User: A binder for this site on a pentapeptide repeat-containing protein from Vibrio has to satisfy exposed backbone groups and cover greasy side chains, with charged residues close by. How does the starting minibinder, of 94 residues, go about it?

Target: MTDLKNNEQYFDVSFEKIATPEQQYTDVEFEDCQFSDCDFSSVKFHRCKFTNCTFERCNLSLVDFANSKLFELKFQDSKLVGVDWTKATWPVYHSDFELSFKRCILNDSSFFGLTLNELVFDECKLHDVDFREGNFARSTMTYSDFSHSLVSA

Starting binder: SDFDFFDYFYSEEEKKKYKKANFTKEEFREFLLEQMKKDLDEYIKSNGGSASDDEIDDFISSYLELIDLFVEIFEKNGGKVLVTDDGGFILAKN

Advisor: A binder strand pairs with the target's backbone from Tyr143 to Phe146. The binder's third helix lies across the target's Phe131, Met141, Phe146, Leu150 and Val151, while aromatic residues near its N-terminus reach the target's Arg103, Glu123 and Lys125. None of these binders has been made or tested; every structure and binding effect is a prediction.

User: The binder's Phe6, in the N-terminal loop, only grazes the target's Tyr143. Suppose Phe6Tyr were introduced. What would happen to binding?

Advisor: It would probably weaken sharply. The model no longer settles on a reliable complex. An added hydroxyl is costly if it cannot reach water or a partner, but so faint an original contact does not explain the loss. The starting design remains the running best.

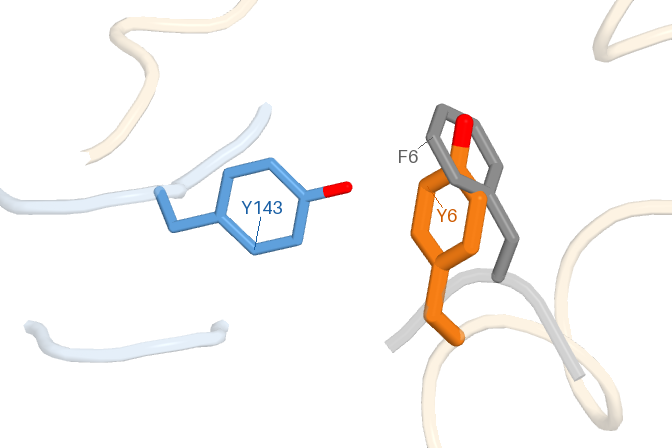
Phe6Tyr beside the target's Tyr143, with the old side chain gray, the new one orange and target residues blue. Only one of the repeated predictions is pictured each time, with dashes for its possible hydrogen bonds; the text counts only contacts that most of the models share.

User: Asp39, in the binder's second helix, rests against the target's Val151. Is binding diminished in the Asp39Leu variant?

Advisor: Yes, predicted binding is greatly diminished, with no dependable bound arrangement. Leucine looks like the natural neighbor for valine, so the contact offers no explanation. The aspartate may matter to the binder's own structure, and it stays.

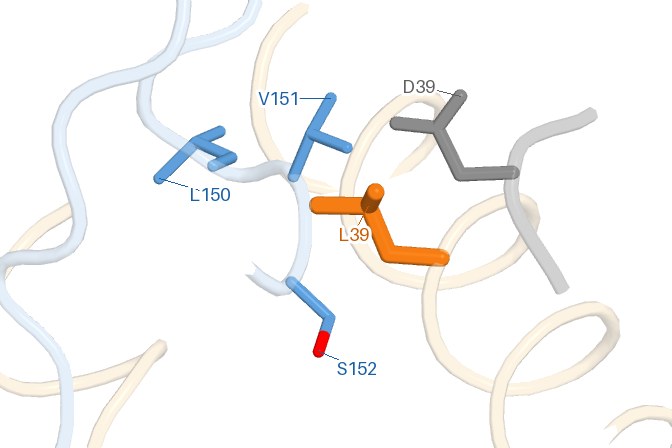
Asp39Leu with the target's Leu150, Val151 and Ser152.

User: The binder's Ile73, in the third helix, touches the target's Met141. In the pairing strand, Phe89 lies against the target's Phe146 and Leu150, and Leu91 against Phe146. Would Ile73Leu/Phe89Leu/Leu91Met disrupt binding?

Advisor: Yes, severely, in the prediction. Leu73 and Met91 keep their predecessors' contacts and the strand keeps its backbone hydrogen bonds, but Leu89 packs against neither Phe146 nor Leu150. The binder's Phe70 also leaves the target's Phe131. Losing the ring may loosen this cluster, though the candidate cannot separate its three mutations. None is kept.

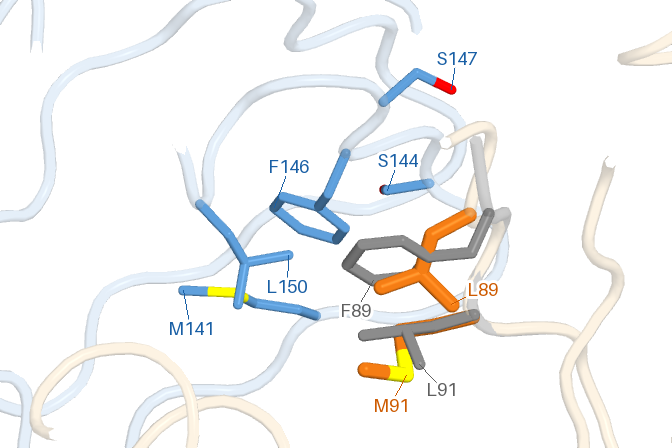
Leu91Met and Phe89Leu with the target's Met141, Ser144, Phe146, Ser147 and Leu150.

User: The binder's Tyr63, in the third helix, covers the target's Leu150 and Val151, and its loop residue Asp86 brushes His148. Does Tyr63Leu/Asp86Gln/Phe89Met, which also replaces the ring on Phe146 and Leu150, make it stickier?

Advisor: No, it is predicted to be far less sticky, and the candidate is dropped. Met89 preserves the phenylalanine's contacts and Gln86 gains a backbone hydrogen bond to His148, but Leu63 has no lasting hold on the target. Uncovering that patch is a plausible cause, though not an isolated one.

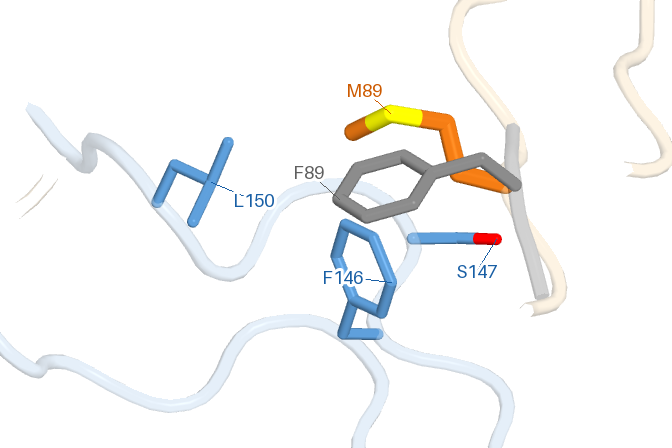
Phe89Met with the target's Phe146, Ser147 and Leu150.

User: Phe5, in the binder's N-terminal loop, touches the target's Glu123, Cys124 and Tyr143. Gly88, just before Phe89 in the strand, barely meets the target's Ser147. Does Phe5Tyr/Gly88Arg/Phe89Met do anything to binding at all?

Advisor: Yes, it greatly weakens predicted binding, leaving no trustworthy complex to inspect. Arginine may crowd a spot that suits glycine, but any of the three could be responsible. The starting design stands.

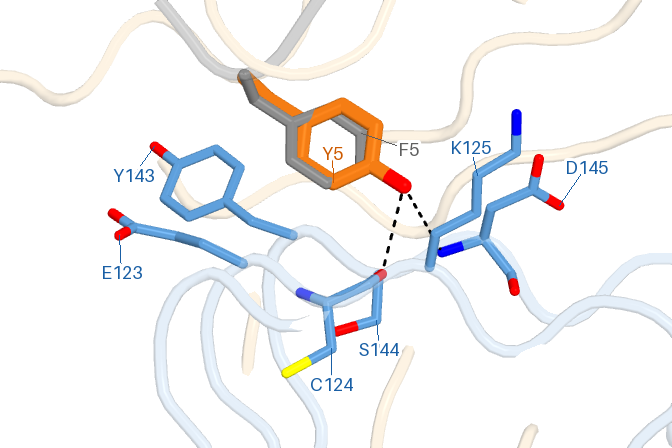
Phe5Tyr with the target's Glu123, Cys124, Lys125, Tyr143, Ser144 and Asp145.

User: Leu69, in the binder's third helix, just reaches the target's Phe136. What would happen with Leu69Phe?

Advisor: Binding would likely improve. Phe69 settles against both Phe136 and Met141 of the target. The larger, flat side chain probably covers nonpolar surface that leucine leaves exposed. This candidate becomes the running best, and the next mutations build on it.

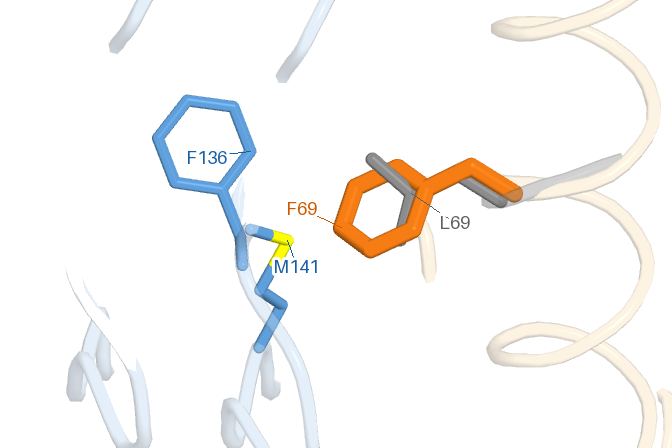
Leu69Phe with the target's Phe136 and Met141.

User: The binder's loop residue Tyr8 skims the target's Asp77 and Arg103. Is binding diminished by Tyr8His?

Advisor: No, predicted binding is about the same. His8 makes no persistent contact, which suggests that the tyrosine contributes little in this design. The running best keeps Tyr8.

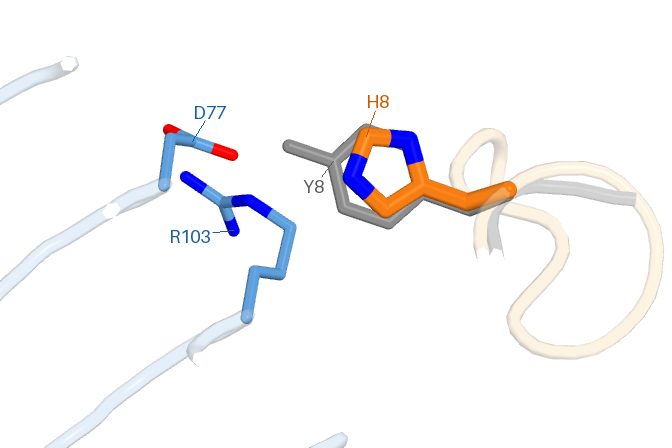
Tyr8His with the target's Asp77 and Arg103.

User: The binder's Phe9 nestles among the target's Arg103, Cys104, Ile105, Cys124 and Lys125. In the third helix, Phe59 touches the target's Val151, and Leu66 touches Phe131, Arg132 and Leu150. Would Phe9Met/Phe59Tyr/Leu66Arg disrupt binding?

Advisor: Yes, the predicted disruption is severe, and no convincing complex emerges. Arg66 would put a positive charge on a greasy patch beside Arg132, while Met9 gives up a well-surrounded ring. Either could hurt, as could the hydroxyl of Tyr59. All three are discarded.

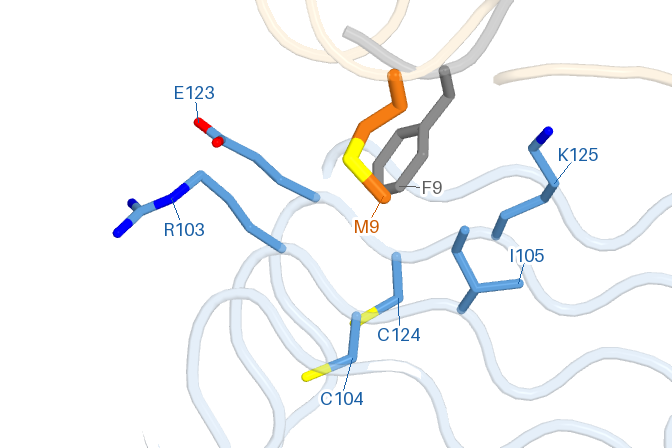
Phe9Met with the target's Arg103, Cys104, Ile105, Glu123, Cys124 and Lys125.

User: Phe70, also in the binder's third helix, sits against the target's Phe131, Phe146 and Leu150. Does Phe70Tyr make the binder stickier?

Advisor: No, far less sticky by prediction, and its placement on the target becomes uncertain. Those neighbors have no side-chain group that can replace the water a buried hydroxyl loses, which probably accounts for the penalty. Phe70 stays.

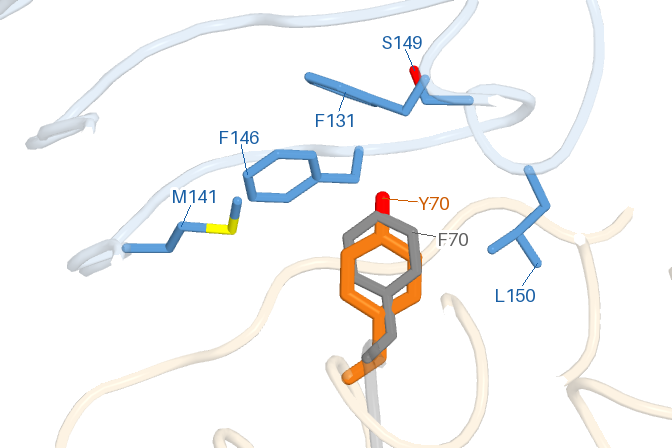
Phe70Tyr with the target's Phe131, Met141, Phe146, Ser149 and Leu150.

User: Asp58, earlier in that helix, has no regular contact with the target. Does Asp58Lys do anything at all?

Advisor: Not really, it is predicted to be neutral. Lys58 stays clear of the target too, which presumably makes the charge reversal tolerable. The binder's Asp39 slips off the target's Val151 at no evident cost. The running best is unchanged.

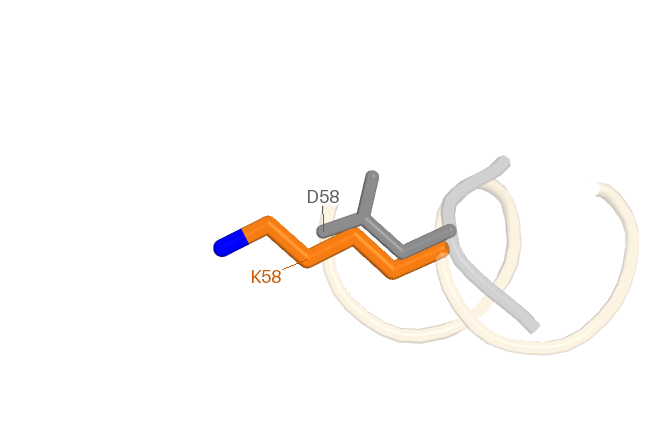
Asp58Lys, with no target residue close enough to be drawn.

User: Suppose Leu66Pro replaced the binder's leucine that lies on the target's Phe131, Arg132 and Leu150. What would happen?

Advisor: Binding would probably weaken a great deal. Pro66 touches only Arg132, and the binder's Phe89 also loses Leu150. Proline is short and lacks the backbone hydrogen a helix needs, so it likely both uncovers the patch and distorts the helix. Leu66 is retained.

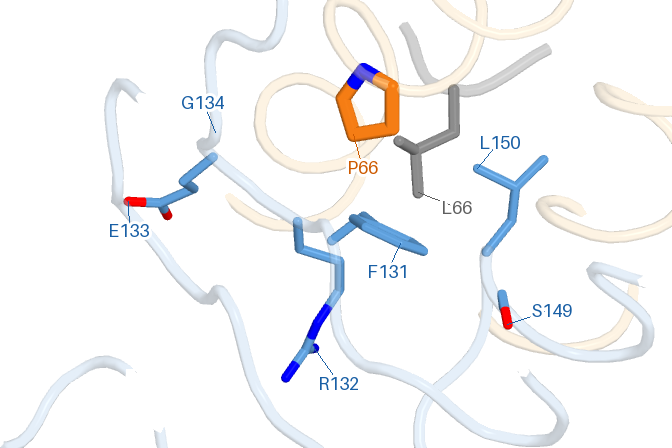
Leu66Pro with the target's Phe131, Arg132, Glu133, Gly134, Ser149 and Leu150.

User: The binder's Ser62, in the third helix, grazes the target's Arg132. Its Asp39 borders Val151, and Phe89 rests on Phe146 and Leu150. Is binding diminished in Asp39Met/Ser62Tyr/Phe89Tyr?

Advisor: Yes, heavily diminished in the model, which finds no reliable way to seat the binder. Met39 echoes the earlier greasy replacement, Tyr62 adds bulk, and Tyr89 brings a hydroxyl to nonpolar neighbors. Their effects cannot be untangled, and none carries forward.

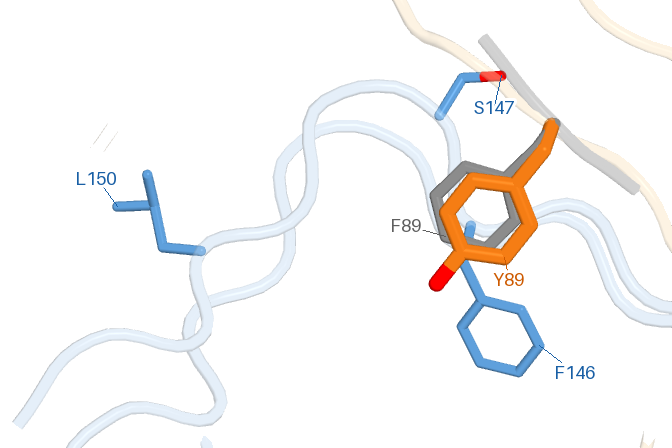
Phe89Tyr with the target's Phe146, Ser147 and Leu150.

User: The binder's Ala92, just past the pairing strand, touches the target's Tyr143. Phe5 touches that ring too, along with Glu123 and Cys124, while Asp58 sits off the interface. Would Phe5Lys/Asp58Lys/Ala92Leu disrupt binding?

Advisor: No, it enhances predicted binding and becomes the running best. Lys5 and Leu92 both lie against Tyr143, and Lys58 remains out of contact. The N-terminal loop rearranges: the binder's Phe6 now packs on the target's Glu123 and Tyr143, and Tyr8 on Arg103, while Phe3 lets go and Phe9 loses Cys124.

Leucine may cover Tyr143 better than alanine, and lysine may suit the acidic surroundings. Since Asp58Lys is neutral alone, the other two are the likelier contributors, but neither is isolated.

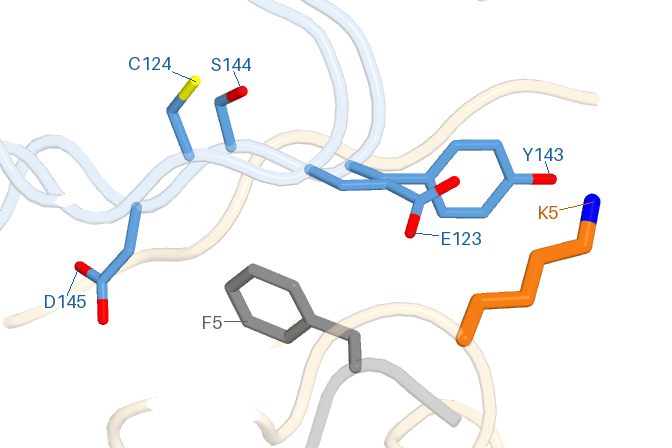
Phe5Lys with the target's Glu123, Cys124, Tyr143, Ser144 and Asp145.

User: The binder's Leu91 pairs through its backbone with the target's Tyr143 and Ser144, and its side chain meets Phe146. Does Leu91Tyr make the binder stickier?

Advisor: No, it is expected to be much less sticky. Tyr91 keeps those interactions and adds the target's Met141, but the binder's Ile67 loses Leu150 and Phe70 loses Phe131. The bigger ring may push the helix away from its own contacts. Leu91 stays.

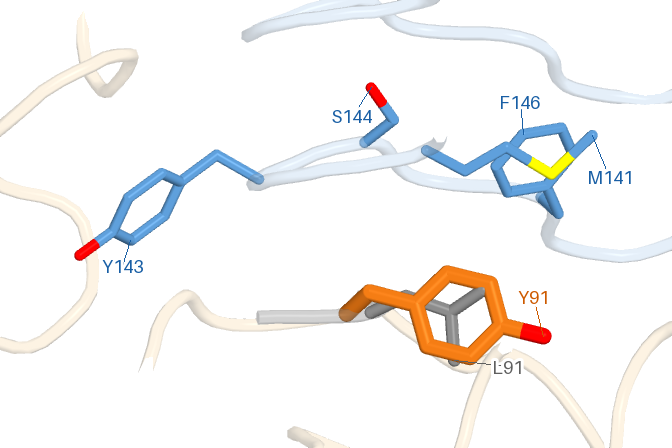
Leu91Tyr with the target's Met141, Tyr143, Ser144 and Phe146.

User: The binder's Phe89 still covers the target's Phe146 and Leu150. Does Phe89Leu by itself do anything to binding?

Advisor: Yes, it strongly weakens predicted binding and is not kept. The backbone hydrogen bonds to the target's Phe146 and Ser147 survive, but the side-chain packing disappears. The binder's Lys5 gains a salt bridge to Glu123, while its Glu14 loses one to Lys125 and Tyr18 loses its hydrogen bond to His127. Leucine probably lacks the reach to fill the ring's place.

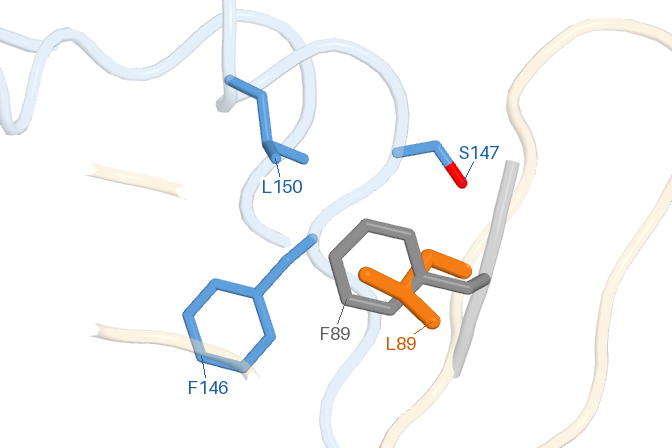
Phe89Leu with the target's Phe146, Ser147 and Leu150.

User: Which design is best overall?

Advisor: The one carrying Phe5Lys/Asp58Lys/Leu69Phe/Ala92Leu. It is predicted to bind far better than the start, with a confidently modelled interface.

Final binder: SDFDKFDYFYSEEEKKKYKKANFTKEEFREFLLEQMKKDLDEYIKSNGGSASDDEIDKFISSYLELIDFFVEIFEKNGGKVLVTDDGGFILLKN

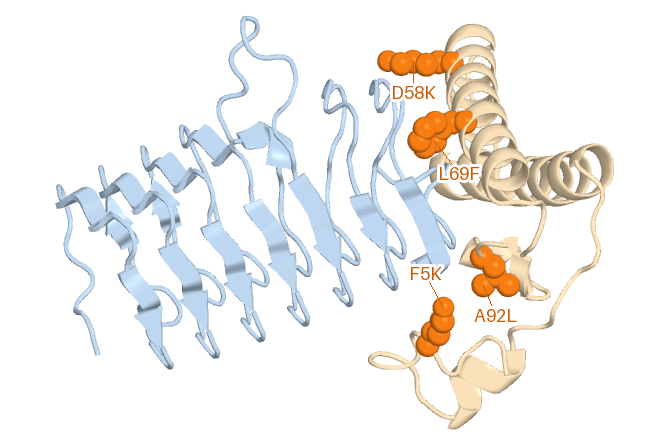
The whole final complex, with the target pale blue, the binder pale orange and the side chains that differ from the start as orange spheres.

User: What does this target want from a binder?

Advisor: The predictions favor a paired strand with closely fitted nonpolar side chains around it. Binder positions 89 and 91 supply backbone hydrogen bonds, with phenylalanine at 89 and leucine at 91 against the target's Phe146. In the helix, they favor Leu66 and Phe70 over the target's Phe131 and Leu150, and Phe69 on Phe136 and Met141. Tyr63 and Phe59 extend the cover to Val151.

At the more polar end, the best design sets Phe9 against the target's Ile105 and Lys125, pairs Glu14 with Lys125, and hydrogen-bonds Tyr10 and Tyr18 to Asp145. Its Lys5 and Leu92, supported only in combination, flank the target's Tyr143. Binder positions 8 and 58 tolerate the replacements tried.

The predictions argue against tyrosine at binder positions 6, 70 and 91, proline at 66, and leucine at 39 or 89. An added contact appears worthwhile only if the packing around it survives.